# A nanobody on the helix and loops of HisH

The surface this nanobody covers on HisH, a subunit of bacterial imidazole glycerol phosphate synthase, consists mainly of a helix and the loops beside it. The helix presents nonpolar side chains alongside a threonine and a glutamate, while the loops offer backbone groups, amides and charges. Every structure described here, and every gain or loss in binding, is a computational estimate rather than a measurement.

Target sequence: MITIVDYGTSNLGSMQNMLKKIGASSRLASTSGELRDADKIILPGVGSFDAGMKRLNESGMVPILTEKALVQKVPVLGVCLGMQLMTRGSEEGTLNGLGWLNAVAKRFDQRDDPDLKVPHMGWNEVFVRKDDVFASALPTSARFYFAHSYHVVCDSQDDVLLEARYGKAAITASIAAGNVIAAQFHPEKSHKFGMWFLKRFVERR

Starting nanobody: QLQLVESGGGLVQAGGSMRLSCAASRNINGFEMGWHRQAPGKQRELVAKILVDKTEYADSVKGRFTISRDNTKNTVYLQMNSLKVEDTAVYYCAAYNFIREKTYWGQGTQVTVSS

Modelled complex:
């Protein structure tokens, strides 16, 4: 059973539909009580960093989510804004993030690449950056759908699971840090490659 | 890198109070923060720890010491009341990262309780 955190900032139907297509059951949780027995969690999201953090803080779920992710070490997947909320914070906003990941979200640096389009929007290929079982069977030329104006920069490259090329630099497409997985792209919009990614997460112990 | 700097230590009479502060060089969300102490000739021991809003205390300090945090200032506090001579020690701030399984330590601040 996959538990999807509902803090009021995303369309969760597409995620549930894709989980159903790969044979996984899912439910929504919007309260700490509904998270009590969660053993596999997706933190989704779209929108601004501060709006997401404000809603998540006001929901009362941060203490139990932190207990699940850090102490109990249940598998957790952050998607798009959800990935960024797991960091220490973002240049997009002023609120502190969850701080589970040793990373920050930063604005794209157009000073060294003035023709760079922002947001990063559309399909882009990803490449494996570390030898991790999660990514060991990445399909050839795997591509995912991106739509973001800020990108996560990890303190250590050891946390980076997948990269994408955008402009002159490699950007973090996915993080794997223990039981915490995160994706800047949208698996729920990435067709067969998104199904592959979510299936890897569903199968993760 | 996470750097921790303690302050607020010094000399205090038994029965008195003292507040220690620990300033972190960055956001401490997601860390389990704690205070440890080491008396001369003794092993370092846990005094108090906090994760989000959940606290734990050593039996020897329950009811006398309170740990708290202010995430907007990246600071952790230890309020020490009803101090005893046996509370004399170097007090260290600690930050534990569950994913890295690594503890970051401050350099410590001396607390001396005189009778």
């Amino acid at each position: 059973m996959i538990t999807i955190v509902d803090y009021g900032t995303s369309n969760l139907g597409s995620m549930q539909n894709m989980l159903k297509k790969i044979g996984a059951s899912s439910r929504l949780a919007s309260t700490s009580g509904e998270l009590r027995d969660a053993d596999k969690i997706i933190l989704p999201g779209v929108g601004s960093f501060d709006a997401g953090m404000k809603r998540l803080n006001e929901s009362g779920m941060v203490p139990i989510l932190t207990e699940k992710a850090l102490v109990q070490k249940v598998p957790v997947l952050g998607v798009c804004l959800g990935m960024q909320l797991m960091t220490r914070g973002s240049e997009e906003g002023t609120l502190n993030g969850l701080g589970w990941l040793n990373a920050v979200a930063k604005r794209f640096d157009q000073r060294d690449d003035p023709d760079l389009k922002v947001p990063h929007m559309g399909w882009n290929e990803v490449f494996v950056r570390k030898d991790d079982v999660f990514a060991s069977a990445l399909p050839t030329s795997a591509r995912f759908y991106f739509a973001h104006s800020y990108h996560v920069v990890c303190d250590s490259q050891d946390d980076v699971l997948l990269e994408a090329r955008y402009g002159k630099a490699a950007i973090t497409a996915s993080i794997a840090a223990g039981n915490v997985i995160a994706a800047q792209f949208h698996p729920e919009k990435s067709h067969k490659f998104g199904m592959w990614f979510l299936k890897r997460f569903v199968e993760r112990r | 890198q996470l750097q921790l700097v303690e302050s607020g230590g010094g000399l205090v009479q038994a029965g008195g109070s003292m507040r220690l502060s620990c300033a972190a060089s960055r956001n401490i969300n997601g860390f389990e923060m704690g205070w440890h102490r080491q008396a001369p000739g003794k092993q370092r021991e846990l005094v108090a720890k906090i994760l989000v809003d959940k606290t734990e205390y050593a039996d020897s300090v329950k009811g006398r010491f309170t740990i708290s945090r202010d995430n907007t200032k990246n600071t952790v506090y230890l309020q020490m009341n009803s101090l005893k001579v046996e509370d004399t020690a170097v007090y260290y701030c600690a930050a534990y990262n569950f994913i890295r399984e690594k503890t970051y330590w401050g350099q410590g601040t001396q607390v001396t309780v005189s009778s």

Residues are numbered sequentially along each chain, without an antibody numbering scheme. Each design is made from the current lead, which at first is the starting nanobody.

## CDR1 and the target's loops

Versus the current lead, N27Y/G30N is predicted to bind worse. In the lead, binder Asn27 hydrogen-bonds to the backbone of target Arg88 and rests against both Arg88 and Asn96, while binder Gly30 shares a main-chain hydrogen bond with target Leu98. The variant cannot be placed reliably on the target. Larger side chains may disturb this close approach, but the effects of the two replacements cannot be separated.

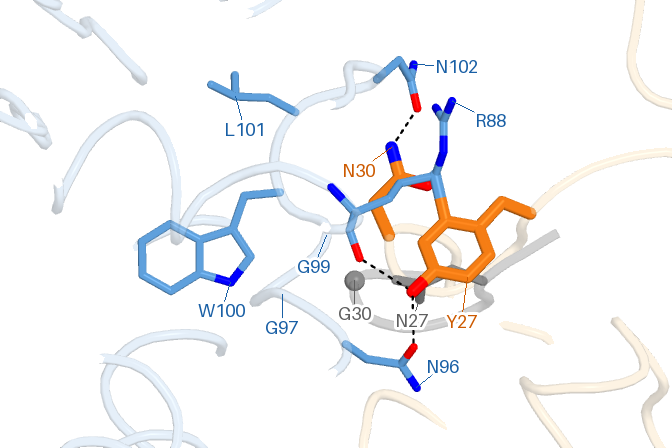
G30N and N27Y near target Arg88, Asn96, Gly97 and Gly99, with old side chains in gray, new ones in orange and target residues in blue. Dashes in these pictures mark polar contacts in a single prediction; the discussion ignores those that don't recur across predictions.

Relative to the current lead, G30H makes the modelled interaction weaker, and no dependable binding geometry emerges. Glycine has no side chain and allows two backbones to come unusually close, so an imidazole ring plausibly obstructs the approach that lets binder Gly30 bond to target Leu98.

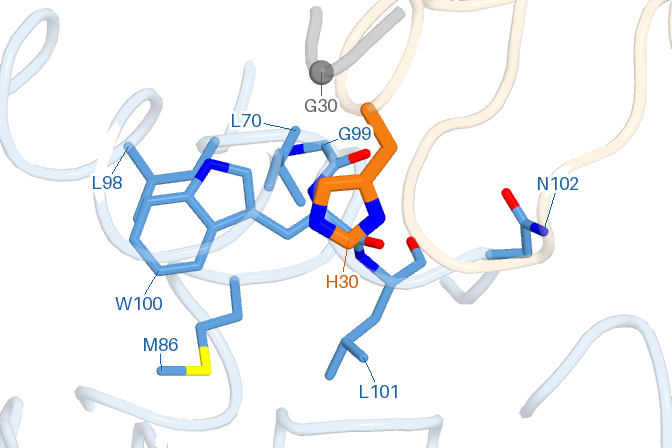
G30H laid onto the earlier design's pose, near target Leu70, Leu98, Gly99 and Trp100.

Against the current lead, R26K/N29Y is predicted to leave the nanobody a poorer binder. Binder Arg26 forms a salt bridge with target Asp155 and lies against target Arg88 despite their like charges. Binder Asn29 hydrogen-bonds to the backbone of target Gly97. Lysine keeps the charge but lacks the flat guanidinium group, and tyrosine cannot reproduce a short amide. Either could matter, since the variant's contacts are unresolved.

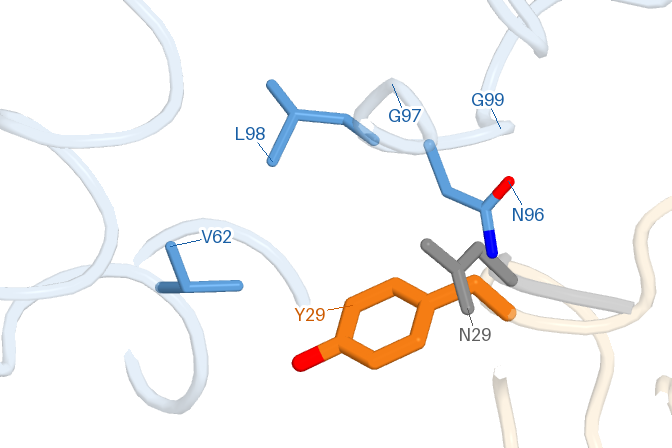
N29Y laid onto the earlier design's pose, near target Asn96, Gly97 and Leu98.

## CDR2 and the helix

The L51I variant shows reduced binding in the prediction. Binder Leu51 sits against Thr66 of the target helix, whereas the isoleucine design has no well-defined position. The two side chains match in size and are both nonpolar, which suggests that shape matters here.

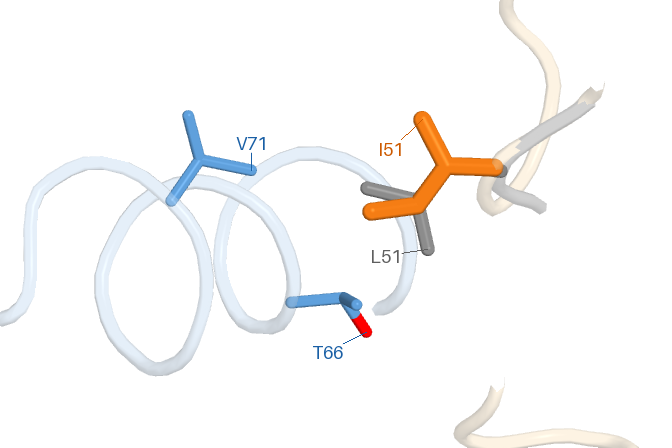
L51I superimposed on the earlier design's pose, with target Thr66 and Val71.

Variant L51D/V52I gives a computed loss in affinity. Beside Leu51, binder Val52 fits against target Pro63 and Thr66. The new contacts are uncertain. A carboxylate is costly to strip of water and may suit this packing site poorly, although the longer side chain at binder position 52 could also contribute.

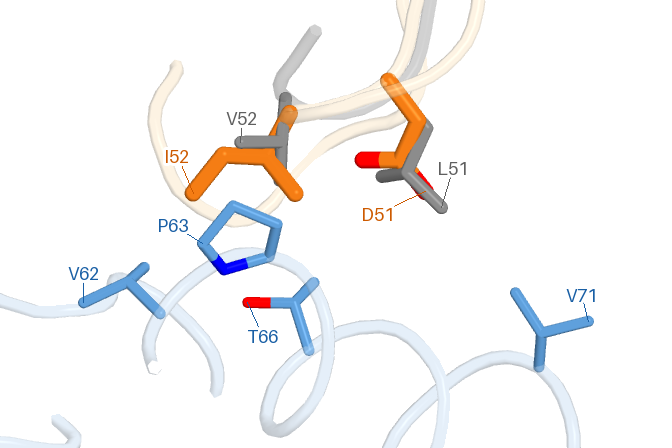
V52I and L51D superimposed on the earlier design's pose, with target Val62, Pro63, Thr66 and Val71.

Carrying D53Y, the modelled complex appears less stable than that of the current lead. Binder Asp53 only grazes target Pro63, and the tyrosine design cannot be positioned with confidence. So faint a contact does not explain the loss.

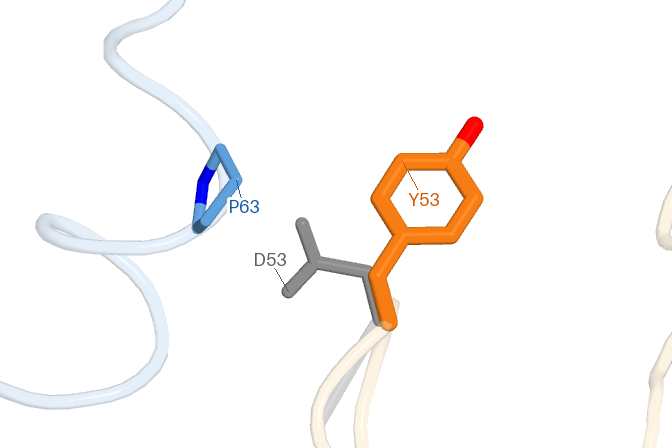
D53Y laid onto the earlier design's pose, beside target Pro63.

Versus the current lead, N27K/V52L is expected to bind worse. The design exchanges the binder amide that bonds to the backbone of target Arg88 for a positive charge near that arginine. It also enlarges the valine facing target Pro63 and Thr66. Repulsion and crowding are both plausible, but there is no trustworthy model of the complex to distinguish them.

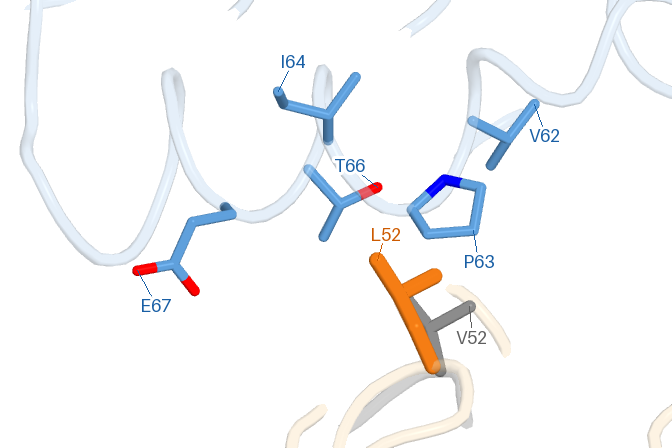
V52L laid onto the earlier design's pose, near target Pro63, Thr66 and Glu67.

Relative to the current lead, L51H weakens the predicted interaction. A flat, polar ring replaces the leucine that meets target Thr66, and the binding geometry becomes uncertain. Together with the isoleucine result, this points to a preference for leucine's particular nonpolar shape.

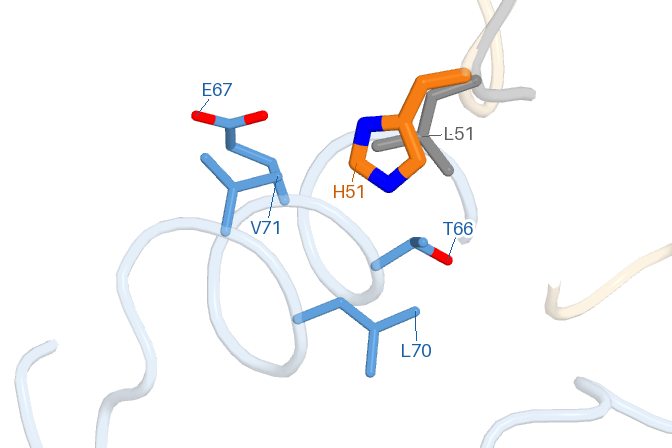
L51H superimposed on the earlier design's pose, with target Thr66, Glu67, Leu70 and Val71.

## CDR1 and the margins of the interface

Against the current lead, G30K is predicted to make a poorer binder. The lysine design has no reliable placement, so the main-chain bond to target Leu98 cannot be confirmed. A flexible side chain loses ground as the histidine ring does, consistent with a lack of room at binder position 30.

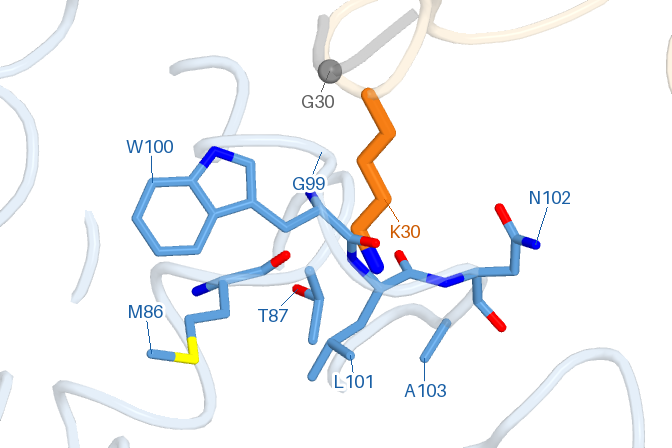
G30K laid onto the earlier design's pose, near target Met86, Gly99, Trp100 and Asn102.

The F31Y variant shows improved binding in the prediction. Binder Phe31 has no persistent contact with the target, while tyrosine brushes target Asn102. Elsewhere, the salt bridge between binder Lys54 and target Glu67 disappears. The added hydroxyl may suit a polar margin, though these contacts hardly account for the gain. This design becomes the current lead.

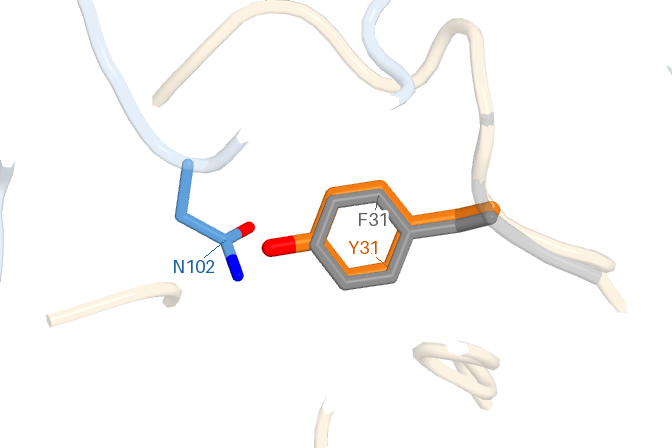
F31Y beside target Asn102.

Variant N27T/R100T gives a large computed loss in affinity. In the current lead, binder Asn27 retains its contacts with target Arg88 and Asn96, whereas binder Arg100 only skims target Asn102, Ser156 and Asp159. The variant's own contacts are unresolved. Losing the more closely engaged asparagine seems the likelier cause, but neither replacement is tested alone.

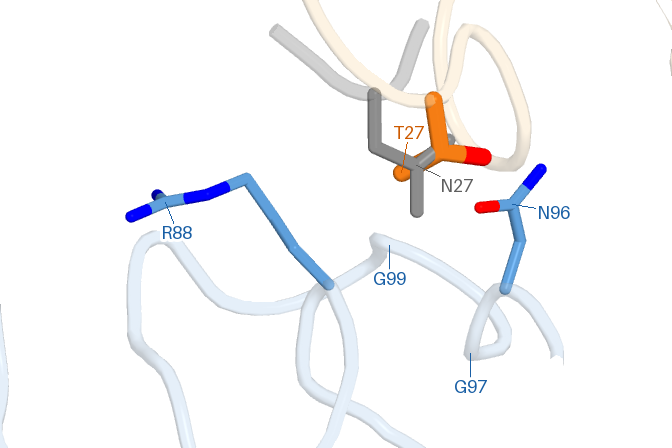
N27T with target Arg88, Asn96, Gly97 and Gly99.

Carrying M33I/T55A, the modelled complex appears more stable than that of the current lead. Neither binder position, 33 in CDR1 or 55 in CDR2, touches the target consistently before or after, so the contacts offer no explanation. An indirect effect on the shape of the binding loops is possible. Both replacements join F31Y in the current lead.

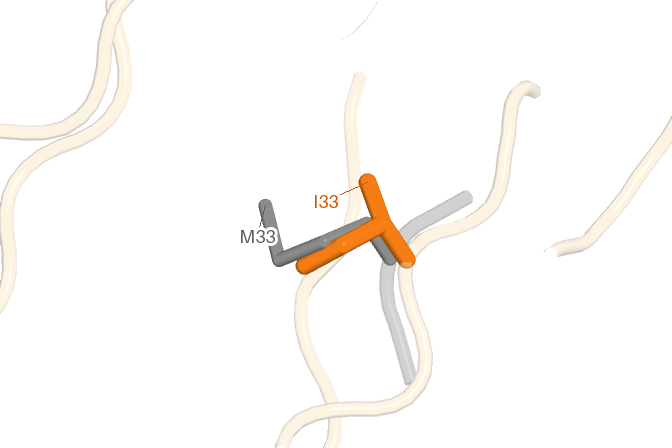
M33I, with no target residue close enough to be drawn.

Versus the current lead, G30I is predicted to bind far worse. Binder Gly30 now lies in light contact with target Leu70, Leu98 and Gly99, and the isoleucine design finds no convincing fit. As with histidine and lysine, the side chain may lack space, or the loop may need a backbone conformation that glycine adopts most easily.

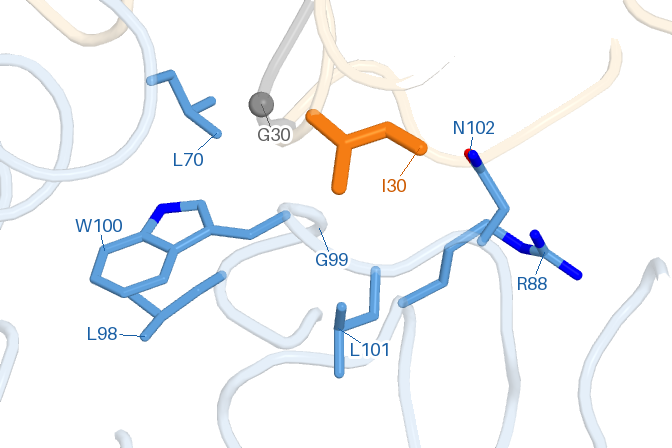
G30I laid onto the earlier design's pose, near target Leu70, Leu98, Gly99 and Trp100.

## CDR3 and the helix face

Relative to the current lead, L51F/I99R makes the computed interaction much weaker. Binder Phe51 keeps leucine's contact with target Thr66 and also reaches Val71. In CDR3, Arg99 lies against target Ala177, as Ile99 does, and adds hydrogen bonds to the backbones of target Trp100 and Ala177. The salt bridge from binder Lys54 to target Glu67 returns, but binder Asn97 loses its hydrogen bond to target Asn102. The new bonds may fail to repay the cost of putting a charge where a nonpolar side chain fits.

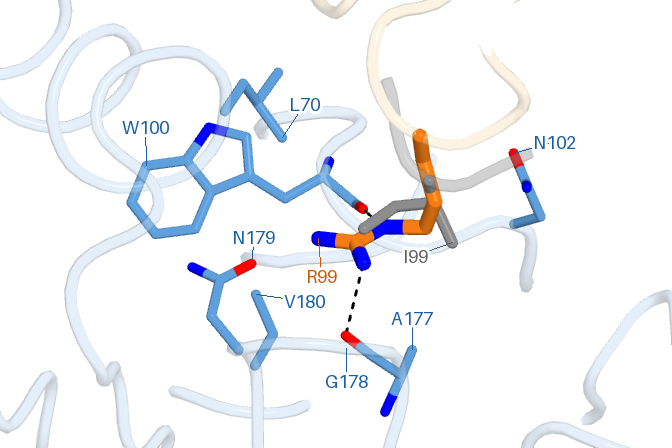
I99R with target Leu70, Trp100, Asn102 and Ala177.

Against the current lead, L51F alone is predicted to leave the nanobody a poorer binder. The ring again meets target Thr66 and Val71, and other contacts shift. Binder Phe98 gains a backbone hydrogen bond to target Lys73, binder Ile99 trades target Ala177 for Leu70, and binder Asp53 loses its packing against target Pro63. The larger ring may change how the nanobody sits. This loss is smaller than that of L51F/I99R, which suggests that the arginine adds a penalty in that pair.

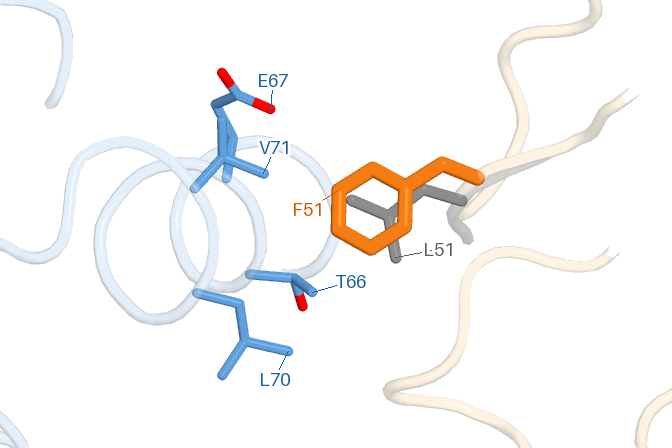
L51F with target Thr66, Glu67, Leu70 and Val71.

The E32L/R100N variant shows improved predicted binding. Binder position 32, in CDR1, makes no lasting target contact as either glutamate or leucine. Binder Arg100 forms a salt bridge with target Asp159 in the current lead, and asparagine gives this up for a glancing contact with target Asn102. The bridge thus appears dispensable in this combination, but the contacts do not explain the gain or assign it to one replacement. Both are carried into the current lead.

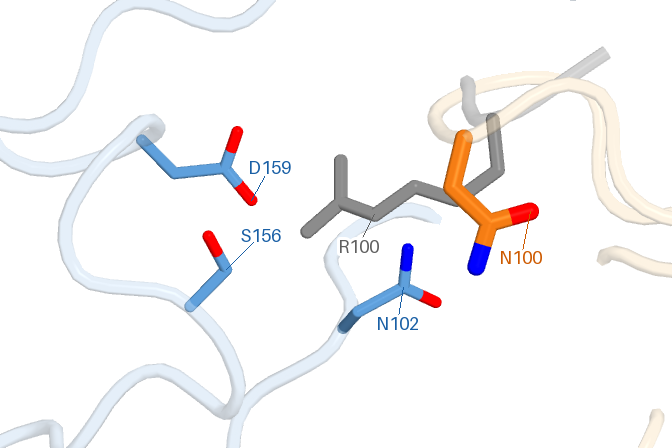
R100N with target Asn102, Ser156 and Asp159.

Variant V52Y gives a computed loss in affinity. The binder's tyrosine keeps valine's contacts with target Pro63 and Thr66, extends to target Val62 and hydrogen-bonds to the backbone of target Leu98. The added contacts do not account for a loss. Accommodating the ring or removing water from its hydroxyl may cost more than they return.

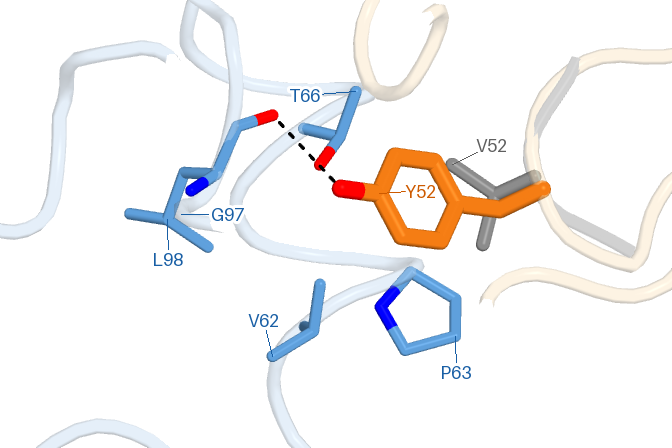
V52Y with target Val62, Pro63, Thr66, Gly97 and Leu98.

## The whole interface

The best design overall carries F31Y/E32L/M33I/T55A/R100N. It is predicted to bind far better than the starting nanobody, and its interface is modelled with confidence.

Final sequence: QLQLVESGGGLVQAGGSMRLSCAASRNINGYLIGWHRQAPGKQRELVAKILVDKAEYADSVKGRFTISRDNTKNTVYLQMNSLKVEDTAVYYCAAYNFINEKTYWGQGTQVTVSS

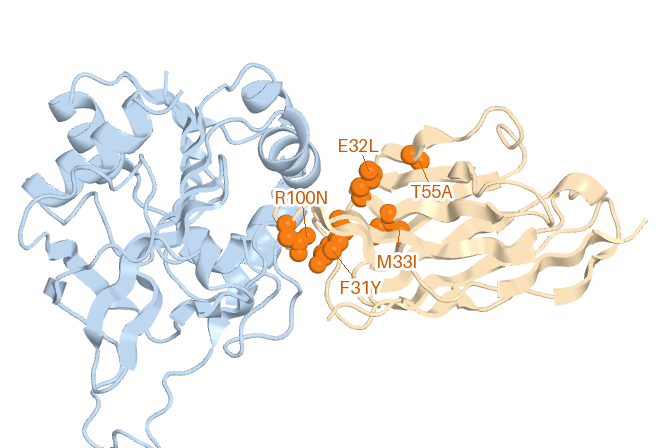
The whole final complex, with the target in pale blue, the binder in pale orange and the side chains that differ from the start as orange spheres.

Against the target's loops, the predictions favor short polar side chains and a close approach. Binder Asn27 bonds to the backbones of target Arg88 and Gly97, and binder Asn29 to that of Gly97. Binder Arg26 pairs with target Asp155, and framework Asn71 and Asn74 bond to target Asn96. The evidence for keeping binder positions 26, 27 and 29 comes from these contacts and from paired replacements only. The case for glycine at 30 is firmer, since histidine, lysine and isoleucine each lower predicted binding on their own.

Against the helix and the nearby strand, the predictions favor nonpolar side chains of fitting size: binder Val52 on target Pro63 and Thr66, binder Phe98 on target Leu70 and Val71, and binder Ile99 on target Ala177. Beside them, binder Asp53 rests on target Pro63 and binder Asn97 bonds to target Asn102. Leucine is preferred at binder position 51 over every alternative tried, although it is not among the main contacts of the final model.

The changes to avoid, by these predictions, are a side chain at binder position 30, aromatic rings at 51 to 53, and probably a positive charge at 99, even where they add contacts. The favored replacements, Tyr31, Ile33 with Ala55, and Leu32 with Asn100, all leave side chains that touch the target lightly or make no steady contact with it.